# Fitting a two-helix minibinder to ribosomal protein uL10

The target is large ribosomal subunit protein uL10 from Gammaproteobacteria, and the binder is a 74-residue pair of helices. Every structure and outcome here is a computational prediction, with no assay behind it.

Target sequence: MALRLEDKKALVAEVNEVAANALSAIAAEYRGMTVAQMTEFRAKARSEGVYVRVVKNTLAKRAIDGTEFECLADSLTGPIILAFSTEDPGSAARVVKEFSEDCEDLVTQVIAIGGEVYPSSDLDRLARLPTLDQARAKLLGLLQAPAGKFVRTIAEPQAKLVRLLAAHRDQQPAA

Starting design: SLLMETRELIVELKDRRQDTKREISQLRAFIRKLGDSEENRELVAMFREAKGELQQDYAAYEDRLRQAQELEAQ

Co-folded model of the target and the binder:
């Protein structure tokens, strides 16, 4: 039996409310996962403050419409599971990364965080993002040290570029 | 070879640009979560300042990447 109209409306409303308050979202493929694996995944997600829901694409697109996650709509293909982080932007990525290491059937399609869409290749890097408490501690450390830790990473690649520009000029024939 | 070194620099610049983008997204999420409450006003201001610095870094990486790609095309 397909879901009744009232049940579909309730699902859309539930997911929309979660999406409206979430910090990040992941859409992942789950075909081939056993019931036991799905139960284990749901339990792990719950323990990390990650909302997880299997949703048909048409209902998922409706549920994220009007939220900062509507950018995901064009990336949703096939049967998917939605994972939303509510506590910090990295928790869904950590849960999905850790579980997918032991479950090949859980495959990330797309990630959204801070209004930006990220490919599945960013999963590992997004899983390593600091929590809010860690970010606050980092900023307090910057108050006791020179500012610009976020800025100082540019200098080395620029020096490499300058060296390469000079080397190319030295190899070019005089006109 | 100079071409190989240029390609390695392009990869590195793309990596650093993407890291910067992820950090900007993280700060946007934190600012949104903390909101405009009096309790969080100072912390939000610190996050906004850090985000502004990262946005400048992002633009610098984009400019350097453009230059490196132009060099590769020669």
């Amino acid at each position: 039996m397909a879901l009744r109209l009232e049940d579909k409306k309730a699902l859309v409303a539930e997911v929309n409310e979660v999406a409206a308050n979430a910090l990040s979202a992941i859409a992942a493929e789950y075909r081939g996962m056993t019931v036991a694996q799905m139960t284990e995944f749901r339990a792990k997600a719950r323990s990390e403050g990650v909302y997880v829901r299997v949703v048909k694409n048409t209902l998922a697109k409706r549920a994220i419409d009007g939220t900062e996650f509507e950018c995901l709509a064009d990336s949703l293909t096939g049967p998917i599971i939605l994972a939303f982080s509510t506590e910090d932007p990295g928790s869904a990525a950590r849960v999905v990364k850790e579980f997918s290491e032991d479950c090949e059937d859980l495959v990330t399609q797309v990630i959204a965080i801070g209004g930006e869409v990220y490919p599945s290749s960013d999963l590992d890097r997004l899983a390593r993002l600091p929590t809010l408490d860690q970010a606050r501690a980092k900023l307090l450390g910057l108050l006791q040290a020179p500012a610009g830790k976020f800025v100082r990473t540019i200098a080395e690649p620029q020096a490499k570029l300058v060296r390469l520009l000079a080397a190319h000029r030295d190899q070019q024939p005089a006109a | 070879s100079l071409l190989m070194e240029t390609r390695e620099l392009i990869v590195e610049l793309k990596d650093r640009r993407q890291d910067t983008k992820r950090e900007i997204s993280q700060l946007r999420a934190f600012i949104r979560k903390l909101g405009d409450s009096e309790e969080n006003r100072e912390l939000v201001a610190m996050f906004r300042e850090a985000k502004g610095e990262l946005q400048q870094d992002y633009a610098a990486y984009e400019d350097r990447l453009r230059q490196a790609q132009e060099l590769e095309a020669q």

The binder's ends lie together, with L2, L9 and L71 against the target helix bearing L161 and L164. Midway along helix 1, polar side chains meet target Y118, D122 and R125. Near the binder's turn, F30 and F47 cover target L132 and A135.

Each step makes one or more swaps in the parent, the best binder so far, and is judged against it.

## Step 1: L2M, E23L, L43S

In the parent, L2 rests on target L164, A167, H168 and Q171, E23 grazes target F150, and L43 lies against target R136.

The predicted outcome is a large loss of affinity, with no reliable pose. Serine may cover too little of R136's hydrocarbon stem, but any of the swaps could be responsible. The parent stays.

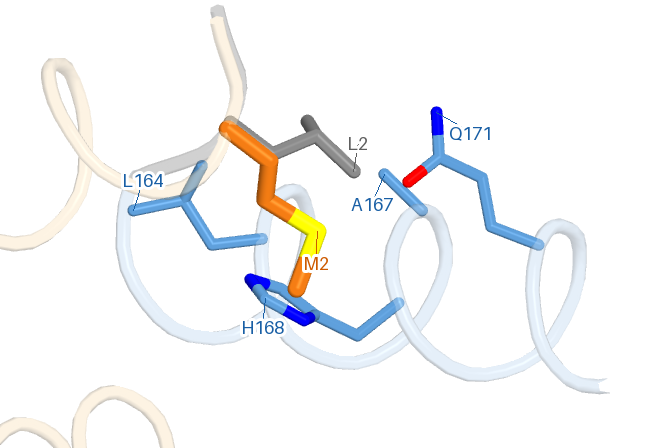
L2M on the parent's pose, with the old side chain gray, the new one orange, and target L164, A167, H168 and Q171 blue. The close-ups each come from a single predicted structure, whose polar contacts are dashed; only those that persist from model to model count as bonds in the text.

## Step 2: M46Y

Binder M46, on helix 2, touches target L139 and L143.

Honestly, the M46Y mutant looks like a big step backward in predicted binding, and it is dropped. No convincing complex emerges. A rigid ring with a polar tip probably fits these leucines less easily than flexible methionine.

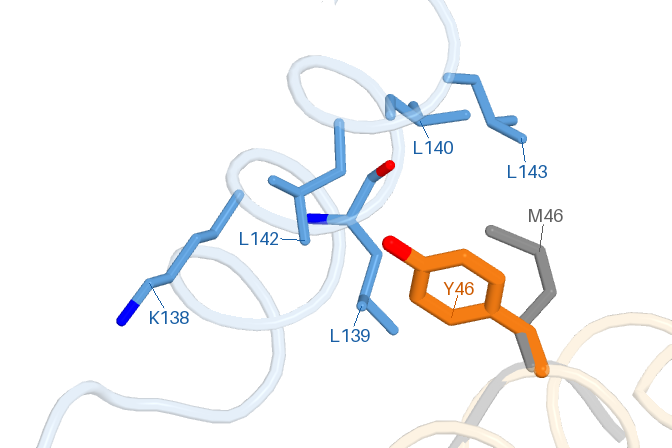
M46Y on the parent's pose, near target L139, L140 and L143.

## Step 3: E5R, E23R, E53N

Binder E5 leans on target L164, while E23 only brushes target F150 and E53 skims target G148 and V151.

With these swaps on the binder, predicted binding is far down and the pose uncertain, so none is kept. The added positive charge may sit badly beside the target's arginines and lysines.

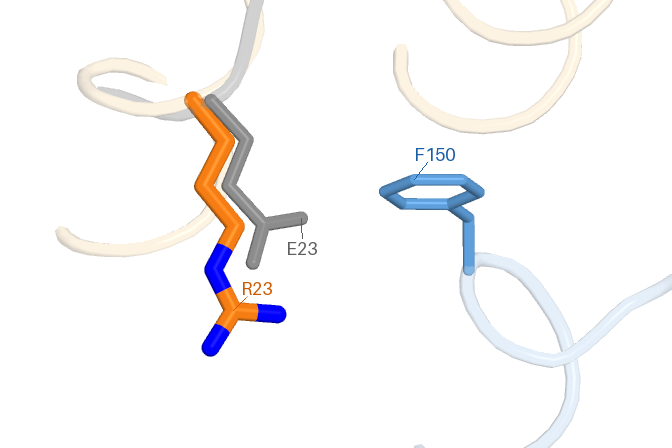
E23R on the parent's pose, beside target F150.

## Step 4: F47D

On helix 2, F47 covers target L132, A135 and L139.

Once F47D is in the sequence, expected affinity is much lower, and the binder has no dependable placement. Burying a charge on this greasy patch is probably costly, as is losing the ring. Phenylalanine stays.

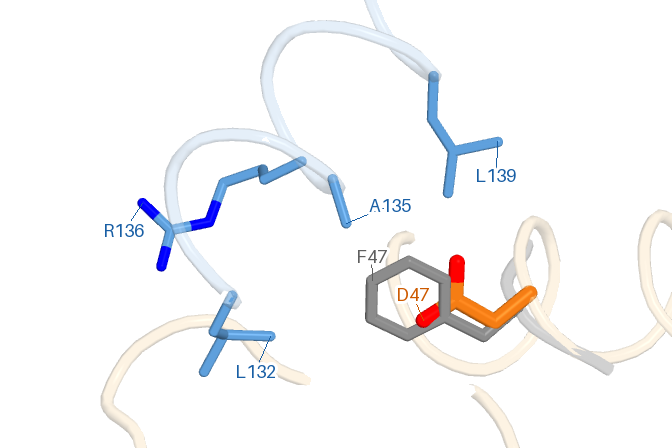
F47D on the parent's pose, facing target L132, A135 and L139.

## Step 5: L2F, D19P, S25L

Binder L2 sits by target L164 and H168, and D19 forms a salt bridge with target R125. Binder S25 hydrogen-bonds to target Y118 and the backbone of I113.

In summary, this is a major predicted setback, without a trustworthy pose, and it is discarded. Proline may disrupt helix 1, and leucine cannot make serine's side-chain hydrogen bonds, though the effects are not separated.

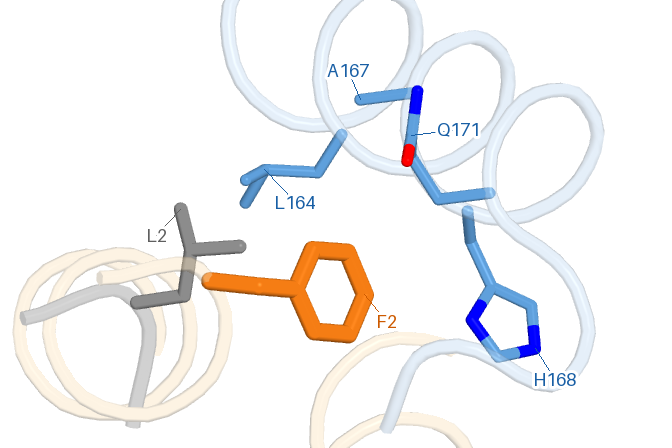
L2F beside target L164, A167, H168 and Q171.

## Step 6: F30D, R64E, A68L

Binder F30 nestles among target P89, T131, L132 and A135. On helix 2, R64 hydrogen-bonds to target Q158 and touches target L161, which binder A68 just reaches.

Modelled target engagement is sharply reduced, leaving the pose unresolved and the parent in place. Aspartate in F30's largely nonpolar niche is a plausible culprit.

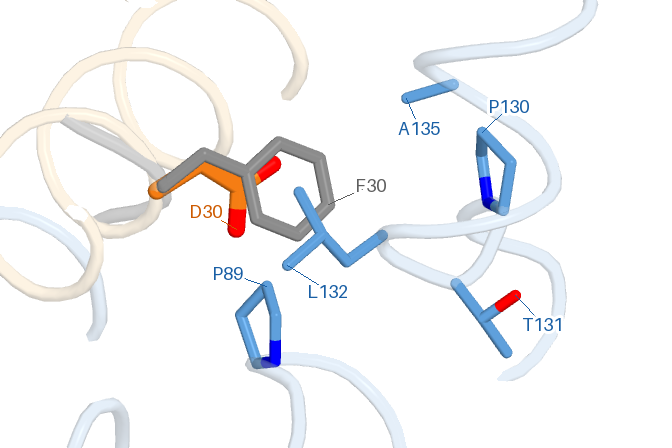
F30D on the parent's pose, among target P89, T131, L132 and A135.

## Step 7: A60K

Binder A60, on helix 2, touches target I154.

The prediction is essentially no change in affinity, so alanine stays. Lysine finds no lasting partner, and binder R16 loses its salt bridge to target E156. The long side chain may simply escape into solvent.

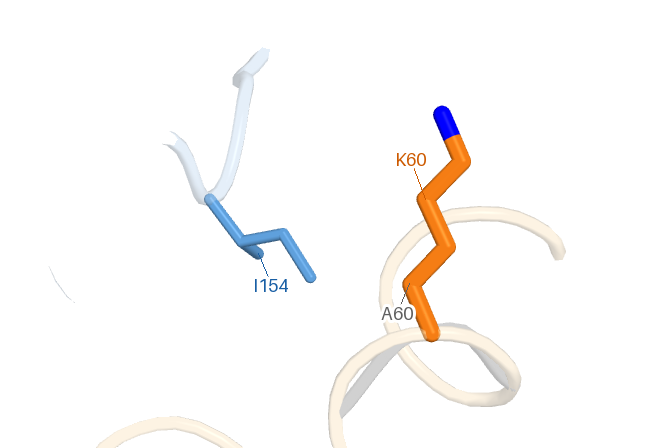
A60K beside target I154.

## Step 8: T6I

Early in helix 1, T6 makes glancing contact with target L164.

The T6I mutant looks like a step backward in computed binding and is set aside. Its placement is uncertain, and so faint an original contact does not explain the loss.

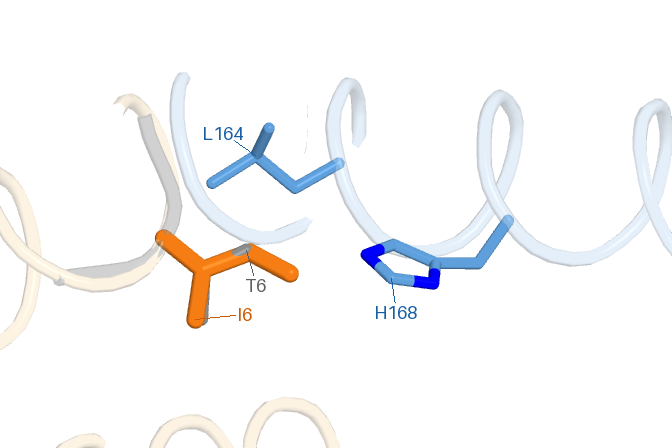
T6I on the parent's pose, near target L164 and H168.

## Step 9: Q26M

On helix 1, Q26 lies against target L129 and P130, hydrogen-bonding to the latter's backbone.

With Q26M on the binder, predicted binding is far up, making this the new parent. Methionine keeps both neighbours and adds target F150. Elsewhere, binder D57 gains a salt bridge to target K149, while binder A29 leaves target P89. Filling this hydrophobic pocket apparently outweighs the lost hydrogen bond.

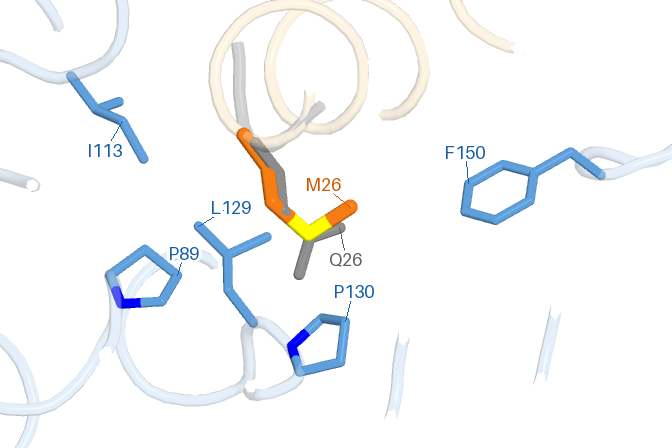
Q26M among target L129, P130 and F150.

## Step 10: Y61L

Binder Y61, on helix 2, rests on target I154.

Once Y61L is in, expected affinity is about the same, and the parent stands. Leucine still meets I154, now joined by binder D57, suggesting that this contact needs no aromatic ring.

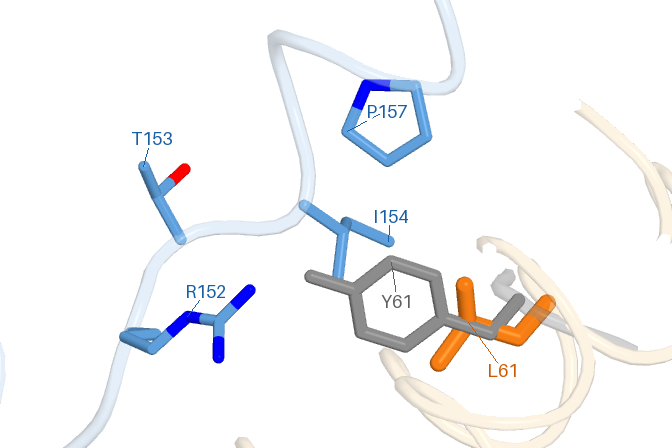
Y61L near target T153, I154 and P157.

## Step 11: L9V, S25V, M26F

Binder L9 contacts target P157, K160, L161 and L164. Binder S25 hydrogen-bonds to target I113 and Y118, and M26 occupies the target's L129 pocket.

This set amounts to a severe predicted setback, yields no credible pose, and is dropped. Valine favors helices less than leucine and lacks serine's hydroxyl, while phenylalanine may crowd the pocket. Any of these could contribute.

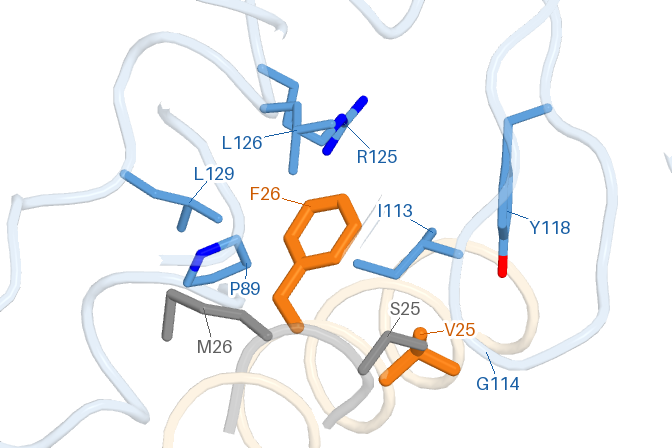
M26F and S25V near target P89, I113, Y118 and L129.

## Step 12: R64D

In this parent, R64 lies along target Q158 and L161.

Modelled engagement with R64D is comparable to the parent's, so arginine remains. Aspartate keeps both contacts despite the reversed charge, which suggests that charge matters little here.

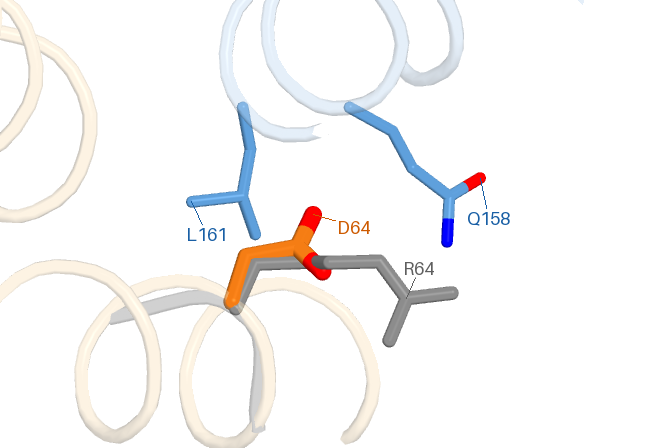
R64D beside target Q158 and L161.

## Step 13: R16P, R28M, D57Q

Binder R16 pairs with target E156, hydrogen-bonds to T153's backbone and touches P157, but sits near the target's positive R152. Binder R28 hydrogen-bonds to target G114's backbone, and D57 pairs with target K149.

The predicted outcome is a loss of affinity, and the swaps are left behind. P16 has no stable contact, M28 still touches G114, and Q57 meets target I154. Lost polar bonds or a proline-strained helix could explain the decline.

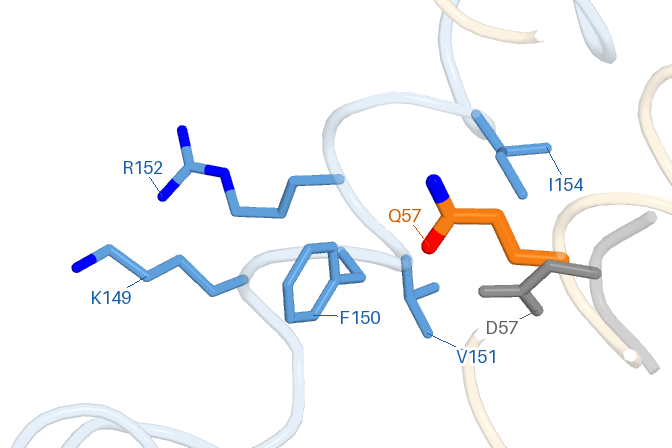
D57Q near target K149, R152 and I154.

## Step 14: F30S, F47I, Y61I

Binder F30 and F47 share the patch around target L132 and A135, while Y61 touches target I154.

Frankly, this mutant looks like a long step backward in predicted binding. It has no reliable pose and is not kept. Removing both phenylalanines probably leaves their patch poorly covered, although Y61I may contribute.

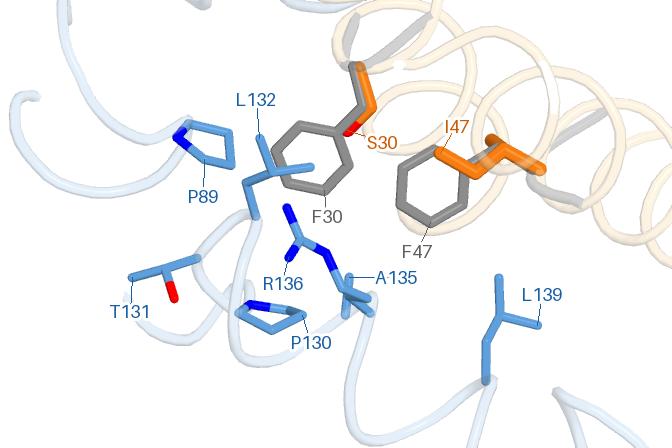
F30S and F47I on the parent's pose, near target P89, L132, A135 and L139.

## Step 15: R16A, R22I, Y61L

Both binder arginines have mixed surroundings: R16 pairs with target E156 near R152, and R22 pairs with target D122 near R125 while touching Y118 and L126. Binder Y61 rests on target I154.

With this trio on the binder, computed binding is well up, and it becomes the parent. I22 fits against target I113, Y118, R125, L126 and L129. A16 only grazes target T153, L61 holds I154, and binder D19 gains a salt bridge to target R128.

Better nonpolar packing and less charge repulsion are likely reasons. Y61L alone is neutral, which points toward the arginine swaps without singling out either.

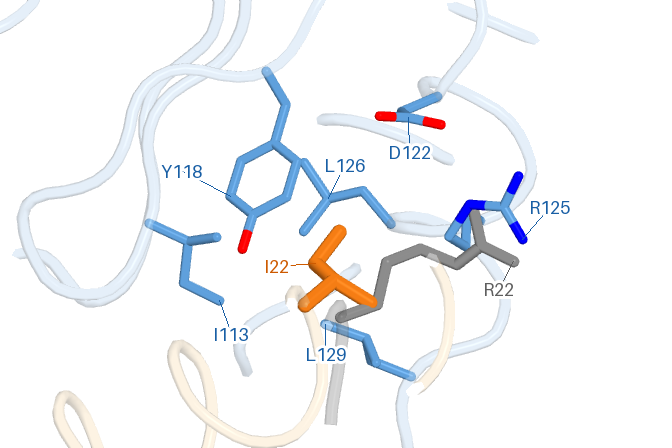
R22I among target I113, Y118, R125, L126 and L129.

## Step 16: D57L

In the new parent, D57 leans on target I154.

Once D57L is in the sequence, predicted affinity barely moves, so aspartate stays. Leucine touches target R152 as well as I154, and binder L54 reaches target V151, but binder F47 loses target L132. These shifts may cancel out.

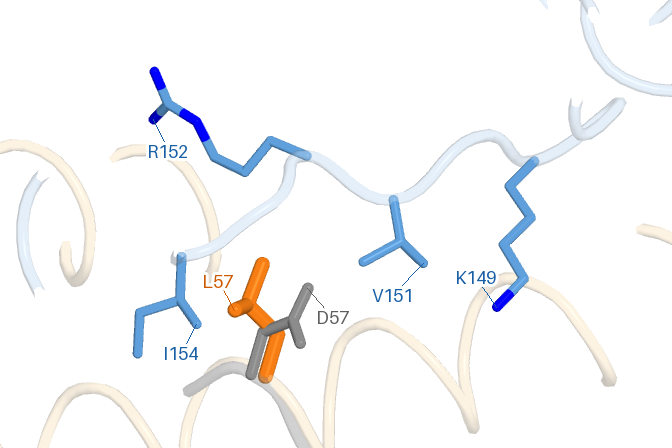
D57L near target K149, V151, R152 and I154.

## Step 17: L43Q, L71V, Q74T

Binder L43 lies against target R136, and L71 covers target L164, L165 and H168. The binder's terminal Q74 hydrogen-bonds to H168.

Overall, this is a neutral change in predicted binding, and the parent is retained. Q43 adds a hydrogen bond to R136 and T74 preserves the one to H168. V71 reaches only H168, and binder D19 loses target R128, so gains may offset losses.

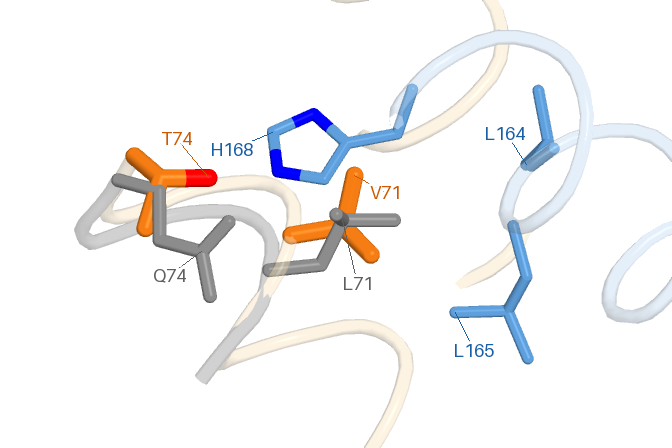
L71V and Q74T beside target L164, L165 and H168.

## What this target wants

The best design comes from step 15. It carries R16A, R22I, Q26M and Y61L, has a confidently modelled interface, and is predicted to bind far better than the start.

Final design: SLLMETRELIVELKDARQDTKIEISMLRAFIRKLGDSEENRELVAMFREAKGELQQDYAALEDRLRQAQELEAQ

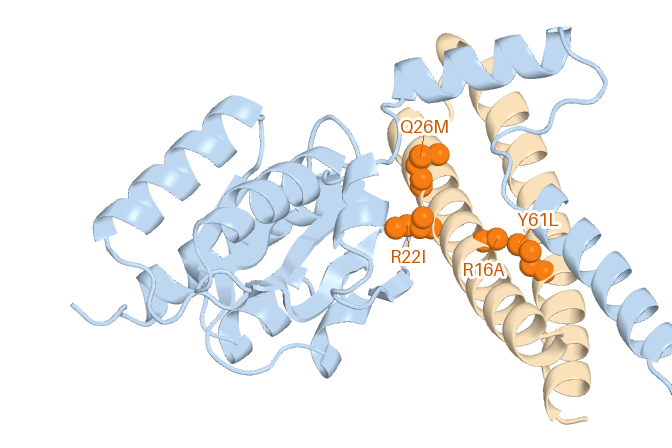
The final complex, with the target pale blue, the binder pale orange, and side chains that differ from the start as orange spheres.

The predictions favor a hydrophobic middle on binder helix 1. Methionine at 26, reaching target L129, P130 and F150, has the clearest support. Isoleucine at 22 and alanine at 16 are favored as part of a group. Around them, the model retains binder S25's hydrogen bond to target Y118 and acidic D15 and D19 facing target R125.

Near the turn, the predictions favor keeping binder F47 and flexible M46, and probably F30, on the target's leucine-rich surface. Binder L9 and L71 cover the target's L164 region, while positions 57, 60, 61 and 64 each tolerate a quite different side chain.

The swaps to avoid, by these predictions, are aspartate at 47, tyrosine at 46 and isoleucine at 6. Prolines in helix 1 and small polar residues at 30 also look risky, though they appear only alongside other swaps.